The target is a ubiquitin-like domain-containing protein from the Glomeraceae fungi, and the sequence used here may be a single domain of it: MANIIDFRFKVHNKSDDDIFTIKIAWQTLVKDAIPTIKEKMATRNEQVPDEIKLYVDDPRGLAKELEPDDMISKHFNIDHIEEGLILIYPQ

The site spans strand residues such as D6 and R8, the loop from D16 to I19, and a stretch running from I78 into a helix at E82.

The binder is a nanobody, which starts as: QLQLVESGGGLVQAGGSMRLSCAASRNVEFDFMGWHRQAPGKQRELVAKIYSGLINYADSVKGRFTISRDNTKNTVYLQMNSLKVEDTAVYYCAARPEGRRPFYWGQGTQVTVSS

Structure prediction before any mutation:
């Protein structure tokens, strides 16, 4: 069965104090997760844009884009998922 | 502010068991929670961790120690079985809420395993 994971998110220009989590199945495609991400942003009083792009933060390098047909987990190691962070870029 | 309150340490004979508890002052469901230990003359090392329902152990304790979390009580446990003298250490509960912030640490509890 699919593993439900607490993925960590931040709107790219916000501080780390504004990191939030969403429970998403490990194999969920980015395009299928977008509505859930937008709903969470709305409940947090964030401005919710028509489109967003997601990047996996890499403190040691350049952030890596997640394409709509990628699994949301594409660039993560499940054994170190607590260190992972997805940046949300409003379009 | 997150506060961590540890309990359960003490003296135990080799081959024995002990259960440590770490009560948090708030919901820690989305936090990284872990147990670390520091033996005399050694660096502090991660023993067990739990995040998002995922659990990992140091090789030296696999099959003997079990970490668990009760989110209704904001408490993390470490069940330690088949204890060895080399498990003697100060055990610390740790939490990391945002991944890039320093750990919040308990004060530590001494576990002493006698032969």
């Amino acid at each position: 069965m699919a593993n439900i994971i607490d993925f960590r998110f931040k709107v790219h220009n916000k501080s780390d104090d504004d990191i939030f989590t969403i429970k998403i199945a490990w194999q969920t495609l980015v395009k299928d997760a977008i509505p859930t991400i937008k709903e969470k942003m709305a409940t947090r009083n964030e401005q919710v844009p028509d489109e967003i792009k997601l990047y996996v933060d890499d403190p040691r390098g350049l952030a890596k884009e997640l394409e709509p047909d990628d699994m949301i987990s594409k660039h993560f190691n499940i054994d170190h998922i607590e260190e992972g962070l997805i940046l949300i870029y409003p379009q | 502010q997150l506060q961590l309150v540890e309990s359960g340490g003490g003296l135990v004979q080799a081959g024995g068991s002990m259960r440590l508890s770490c009560a948090a002052s708030r919901n820690v469901e989305f936090d990284f929670m872990g147990w670390h230990r520091q033996a005399p003359g050694k660096q502090r090392e991660l023993v067990a961790k739990i995040y998002s329902g995922l659990i990992n152990y140091a090789d030296s304790v696999k099959g003997r120690f079990t970490i668990s979390r009760d989110n209704t009580k904001n408490t993390v446990y470490l069940q330690m079985n088949s204890l060895k003298v080399e498990d003697t250490a100060v055990y610390y509960c740790a939490a990391r809420p945002e991944g890039r912030r320093p750990f919040y640490w308990g004060q530590g509890t001494q576990v002493t395993v006698s032969s």

Residues are numbered sequentially along each chain, without an antibody scheme, and substitutions always refer to the binder. Every structure and binding effect here is computed, not measured. Each design is made from the best one so far, called the parent, and compared with it.

## R101K

The starting nanobody cannot be placed reliably on the target, so R101 in its CDR3 has no assignable partners. What does R101K do?

The design underperforms in silico and is set aside. It has no dependable placement either, so there are no contacts to explain the difference.

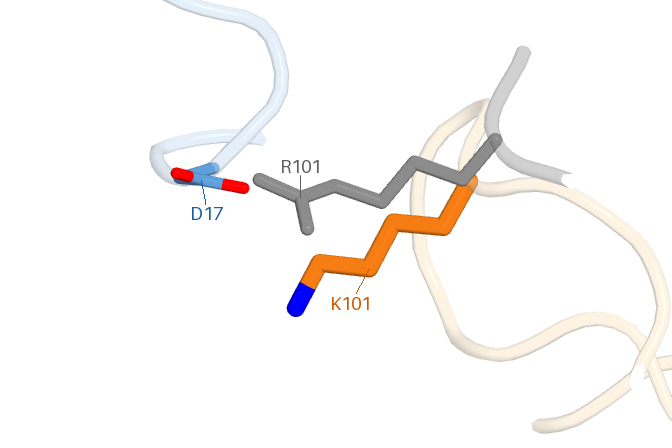
R101K near target D17, with the old side chain in gray, the new one in orange and the target in blue. Throughout, dashed lines are the polar contacts of just the one model drawn; a bond that most other predictions lack is treated as absent in the text.

## F32L

F32, in CDR1, likewise has no known partner. What happens when F32L trades its aromatic ring for a smaller, branched side chain?

The modelled interface improves greatly, and this design becomes the parent. The nanobody now takes a defined position, with L32 against target E82. Leucine may fit more easily in this setting, though that contact alone hardly explains so large a gain.

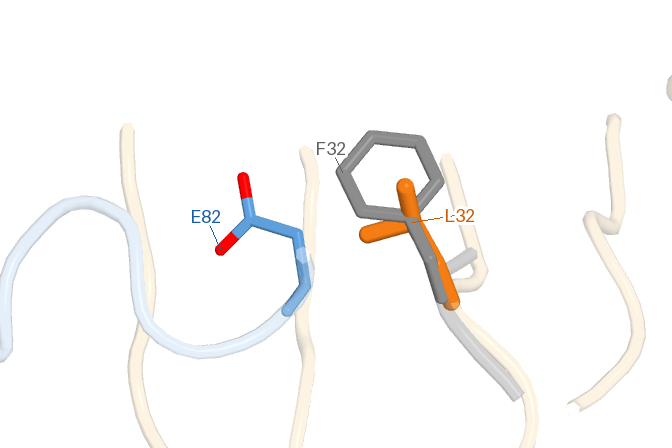
F32L beside target E82.

## R100K

In CDR3, R100 rests against target D16 and forms salt bridges with target D16 and D57, while lying close to the target's positive R8. Can R100K do the same job?

The calculation disfavors it, so arginine stays. K100 only grazes target D17. Binder E98 also loses its backbone hydrogen bond to target R8, and R101 its salt bridge to D17. In this arrangement, arginine's broad guanidinium group probably spans the acids in a way lysine cannot.

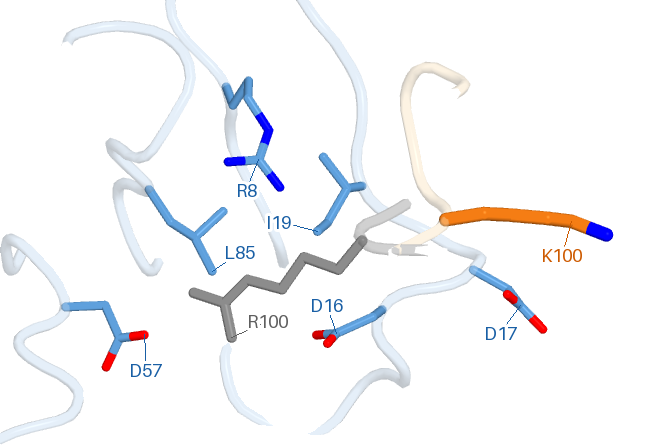
R100K among target R8, D16, D17, I19, D57 and L85.

## F30I, L32F and R100Y

F30 in CDR1 lies against target D6, T21 and K23, L32 meets target E82, and R100 bridges target D16 and D57. How does the design fare with F30I, L32F and R100Y together?

It far outperforms the parent in silico and replaces it. The nanobody shifts: I30 has no lasting contact, the restored F32 meets E82, and Y100 leans on target D17 while its backbone bonds to target R8.

In CDR2, K49 now touches target E82 and hydrogen-bonds to the backbone of target D79, which also gains a bond from binder N56. Salt bridges from binder E29 to target K23 and binder R96 to target E83 disappear, as does the E98 backbone bond to R8. The gain may come from the new seating as a whole, and no single substitution can claim it.

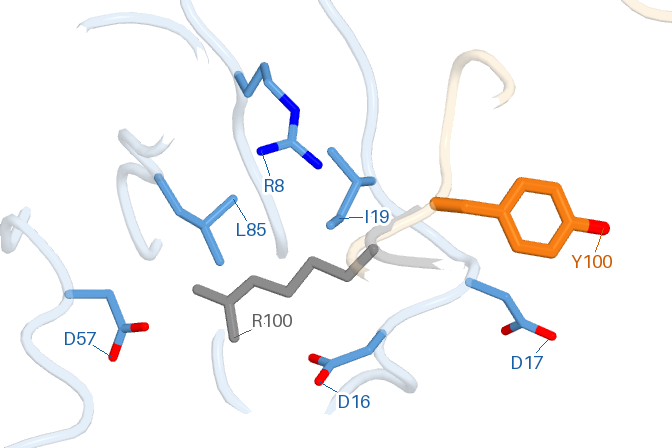
R100Y with target R8, D16, D17, I19, D57 and L85.

## E98A, G99S and Y100K

Along CDR3, E98 skims target T21, G99 pairs backbone to backbone with target I19, and Y100 contacts target R8 and D17. What comes of E98A, G99S and Y100K?

The trio is favored by the calculation and carried forward as the new parent. The backbones of A98 and K100 hydrogen-bond to R8, S99 keeps the I19 pairing, and K100 forms a salt bridge with D17. Removing an acid and adding a base plausibly suits this aspartate-rich target loop, though the individual effects cannot be separated.

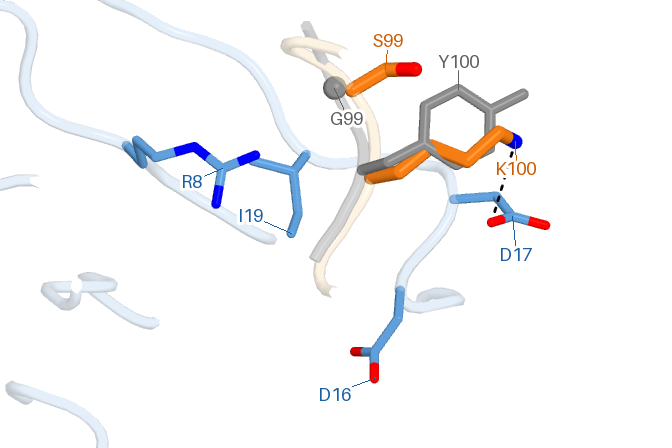
Y100K and G99S alongside target R8, D16, D17 and I19.

## I30H, S99G and K100R

I30 has no regular partner, S99 bonds to target I19, and K100 engages target R8 and D17. What if I30H is combined with two returns to starting residues, S99G and K100R?

The modelled interface deteriorates sharply, and the parent stands. The nanobody no longer settles into a reliable position, so contacts cannot show which substitution is responsible.

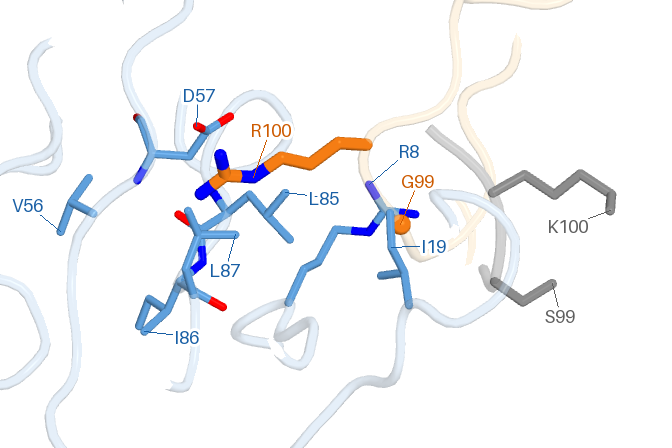
K100R and S99G, overlaid on the parent's pose, near target R8, I19, D57 and L85.

## S99H

S99 holds target I19 through a bond between their backbones. Does the larger ring introduced by S99H matter?

The calculation finds little difference, and serine is kept. H99 makes the same bond, which suggests that the main chain does the work here.

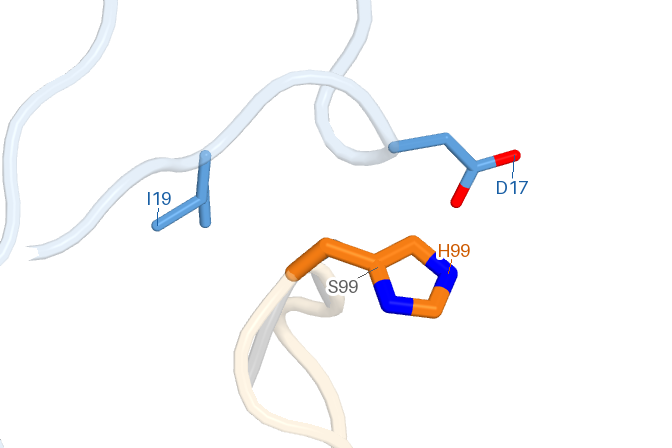
S99H next to target D17 and I19.

## N56R, A98P and S99G

N56 in CDR2 hydrogen-bonds to target D79, while the backbones of A98 and S99 bond to target R8 and I19. What follows from N56R, A98P and S99G?

This design underperforms in silico and is dropped. R56 lies against D79 and forms a salt bridge with it, but P98 and G99 make only glancing contacts, and binder D31 loses its salt bridge to R8. Rigid proline beside flexible glycine may reshape CDR3, costing more than the new charge pair returns.

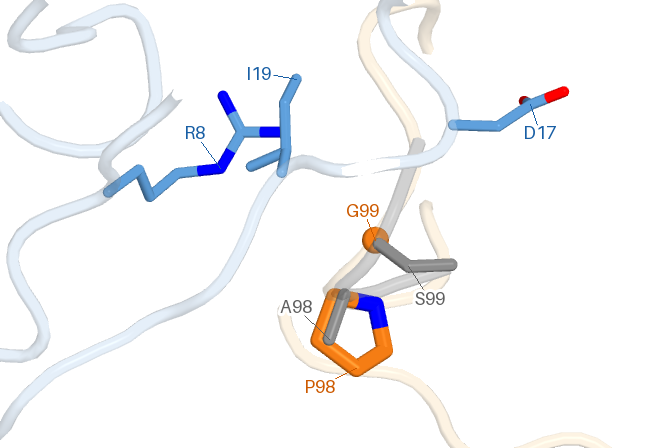
S99G and A98P with target R8, D17 and I19.

## K100R

K100 offers its backbone to target R8 and its charge to target D17. What does K100R do alone?

The modelled interface holds about level, and the parent keeps lysine. R100 retains the bond to R8 without the D17 salt bridge, while binder R101 gains a main-chain bond to the backbone of target D16, perhaps in compensation. Arginine's earlier advantage over lysine therefore seems to depend on the surrounding sequence and pose.

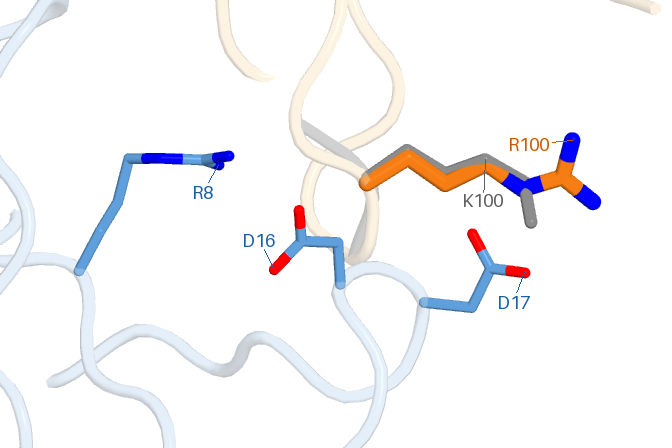
K100R beside target R8, D16 and D17.

## L54Y

L54, in CDR2, nestles against target I5 and I78. How does that hydrophobic patch take to L54Y?

Tyrosine is disfavored by the calculation, so leucine remains. Y54 still touches both isoleucines and also meets and hydrogen-bonds to target N3, while binder S52 gains a bond to target D6. These added contacts do not explain the result, although a compact, nonpolar side chain may simply suit the patch better.

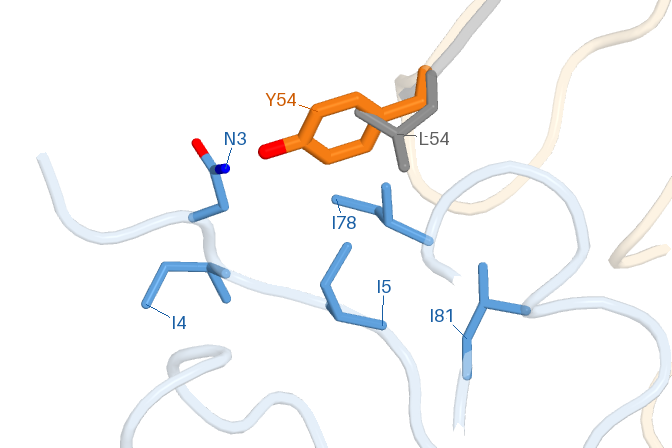
L54Y among target N3, I4, I5, I78 and I81.

## F32L, A98E and K100R

F32 sits against target E82, A98 and K100 bond to target R8, and K100 also pairs with target D17. Each of F32L, A98E and K100R restores a residue from an earlier parent, so how do they combine here?

The design falls far short of the parent in silico, with no trustworthy placement, and is discarded. Since K100R alone changes little, suspicion falls on the other substitutions or on the combination. One possibility is that glutamate at 98 is unwelcome near the target's acidic loop.

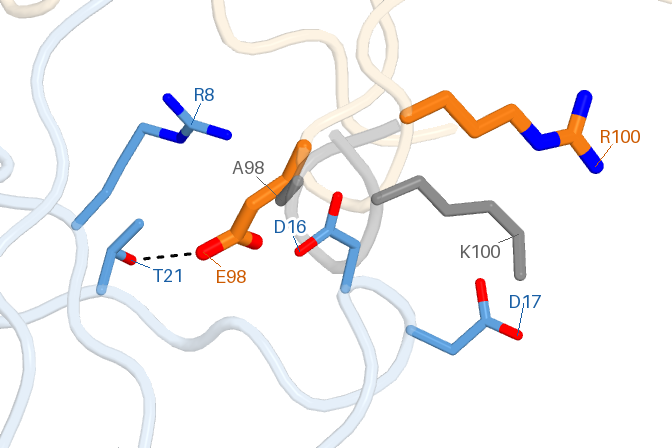
K100R and A98E near target R8, D16, D17 and T21.

## F32Y, S99Y and R101K

R101 lies along target D16 and forms salt bridges with target D16 and D57, despite the target's positive K10 nearby. F32 meets target E82, and S99 pairs with target I19. What is the effect of F32Y, S99Y and R101K?

The calculation strongly disfavors the set, leaving the parent in place. No clear binding position emerges. Lysine may be unable to bridge the acids as arginine does, but either tyrosine could also be responsible.

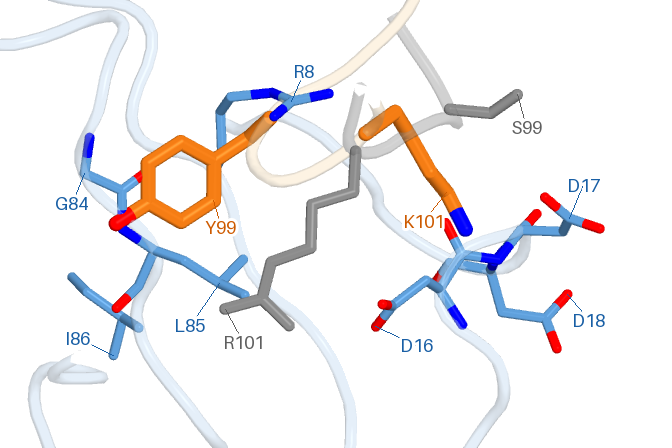
S99Y and R101K, superimposed on the parent's pose, with target R8, D16, D17, D18 and L85.

## Y51L, S99L and F103Y

Y51 in CDR2 hydrogen-bonds to the backbone of target D6 and fits against target D6, I81 and E82. In CDR3, F103 also touches E82, and S99 bonds to target I19. Where do Y51L, S99L and F103Y lead?

They lead to a steep deterioration of the modelled interface, and none is kept. The nanobody's position becomes uncertain. Leucine lacks both the ring and the hydroxyl of Y51, making that substitution a reasonable suspect, though it is not tested alone.

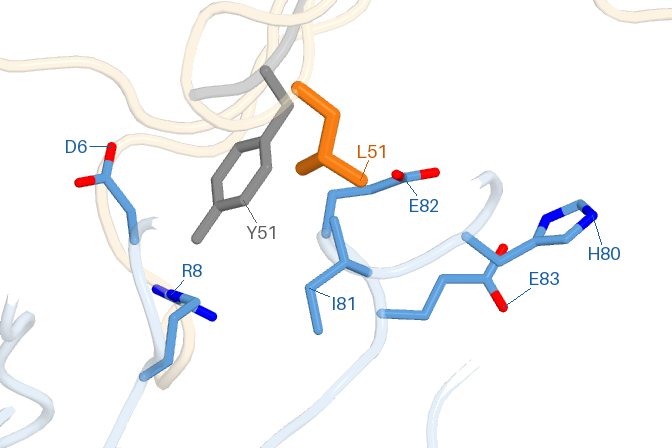
Y51L, laid onto the parent's pose, near target D6, R8, I81 and E82.

## S99T

S99 contacts target I19 through its main chain. Does the extra methyl group of S99T change anything?

The two designs perform about equally in silico, and serine stays. T99 preserves the backbone bond, as histidine does, again suggesting some freedom in the choice of side chain.

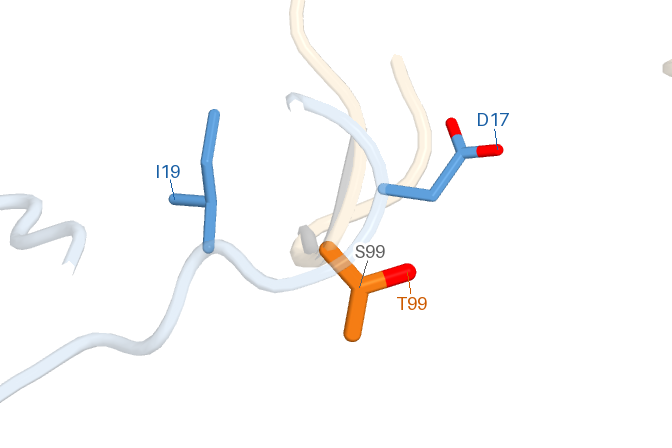
S99T beside target D17 and I19.

## F32L, S99G and P102D

F32 touches target E82 and S99 pairs with target I19, whereas P102 in CDR3 has no persistent partner. How do F32L, S99G and P102D compare?

The design underperforms heavily in silico and is not carried forward. L32 still meets E82, D102 finds no steady partner, and binder S52 gains a bond to target D6. However, G99 merely brushes the target loop, and target R8 loses both its salt bridge with D31 and its bond to the A98 backbone.

Adding glycine and removing proline may loosen CDR3. Glycine does make the I19 bond in earlier parents, so any harm from it probably depends on its neighbors.

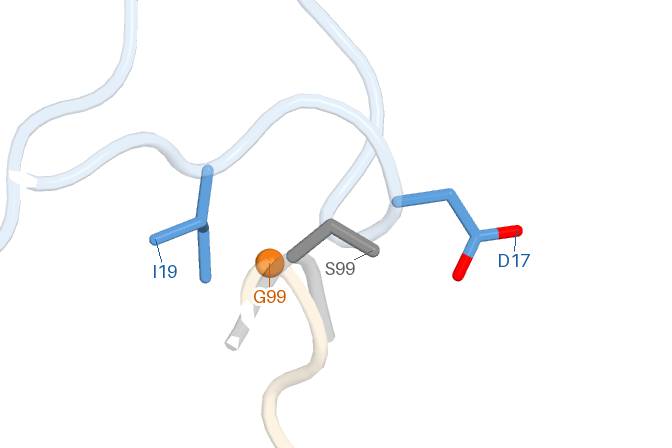
S99G next to target D17 and I19.

## K49T, Y51W and P97Y

K49 bonds to the backbone of target D79 and forms a salt bridge with target E82. Y51 contacts target D6, I81 and E82, and P97 in CDR3 just reaches target R8. What happens with K49T, Y51W and P97Y?

This combination is strongly disfavored by the calculation, and the parent is retained. No reliable complex is found. Threonine cannot supply lysine's charge or reach, and the larger rings may crowd the interface, but the cause is not isolated.

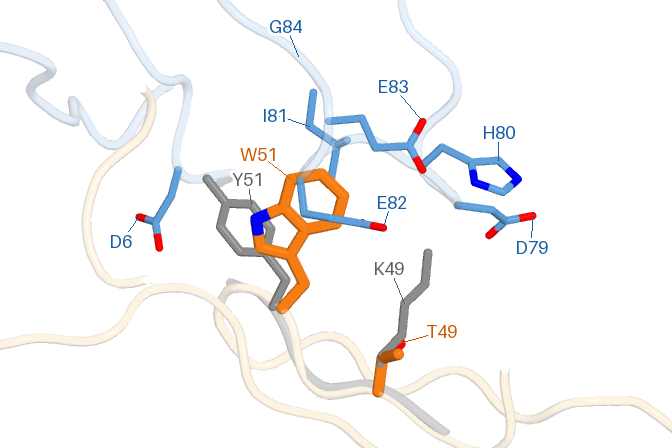
Y51W and K49T, overlaid on the parent's pose, with target D6, D79, I81 and E82.

## What the target asks of a binder

The best design overall comes from the E98A, G99S and Y100K step. It differs from the start by F30I, E98A, G99S and R100K, far outperforms it in silico, and has a confidently predicted interface.

Its sequence is: QLQLVESGGGLVQAGGSMRLSCAASRNVEIDFMGWHRQAPGKQRELVAKIYSGLINYADSVKGRFTISRDNTKNTVYLQMNSLKVEDTAVYYCAARPASKRPFYWGQGTQVTVSS

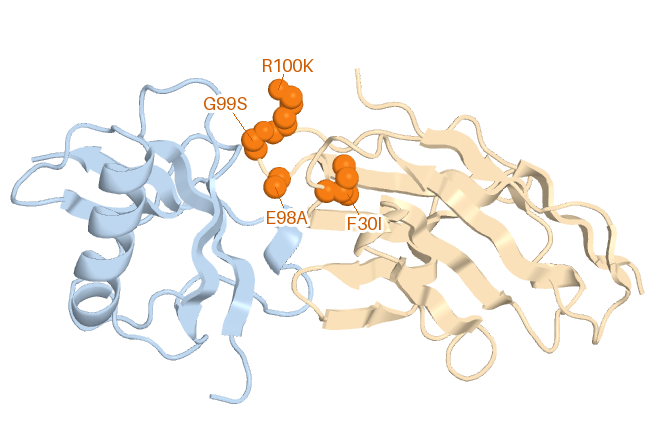
The final complex, with the target in pale blue, the binder in pale orange and side chains that differ from the start as orange spheres.

The predictions favor a CDR3 whose backbone bonds to target R8 through positions 98 and 100, and to target I19 through 99. Alanine serves at 98, and serine, threonine or histidine at 99. Lysine and arginine do about equally well at 100 in the final setting. Complementary charges surround these bonds, with binder R101 facing target D16 and D57, and binder D31 facing R8.

Across the site, the favored design surrounds target E82 with aromatic F32, Y51 and F103 and positive K49, while binder R96 bonds to its backbone. Binder Y51 and S52 hydrogen-bond to the backbone of target D6, and N56 bonds to target D79. At 54, leucine is preferred to tyrosine against target I5 and I78.

The predictions argue against designs that put proline or glutamate at 98, return glycine to 99, or replace K49, Y51 or R101, although that evidence comes mostly from combined substitutions. Leucine at 32 helps the starting sequence, but both later designs that reintroduce it fare much worse. Above all, the calculation tends to favor keeping the bonds to target R8 and I19 over adding contacts elsewhere.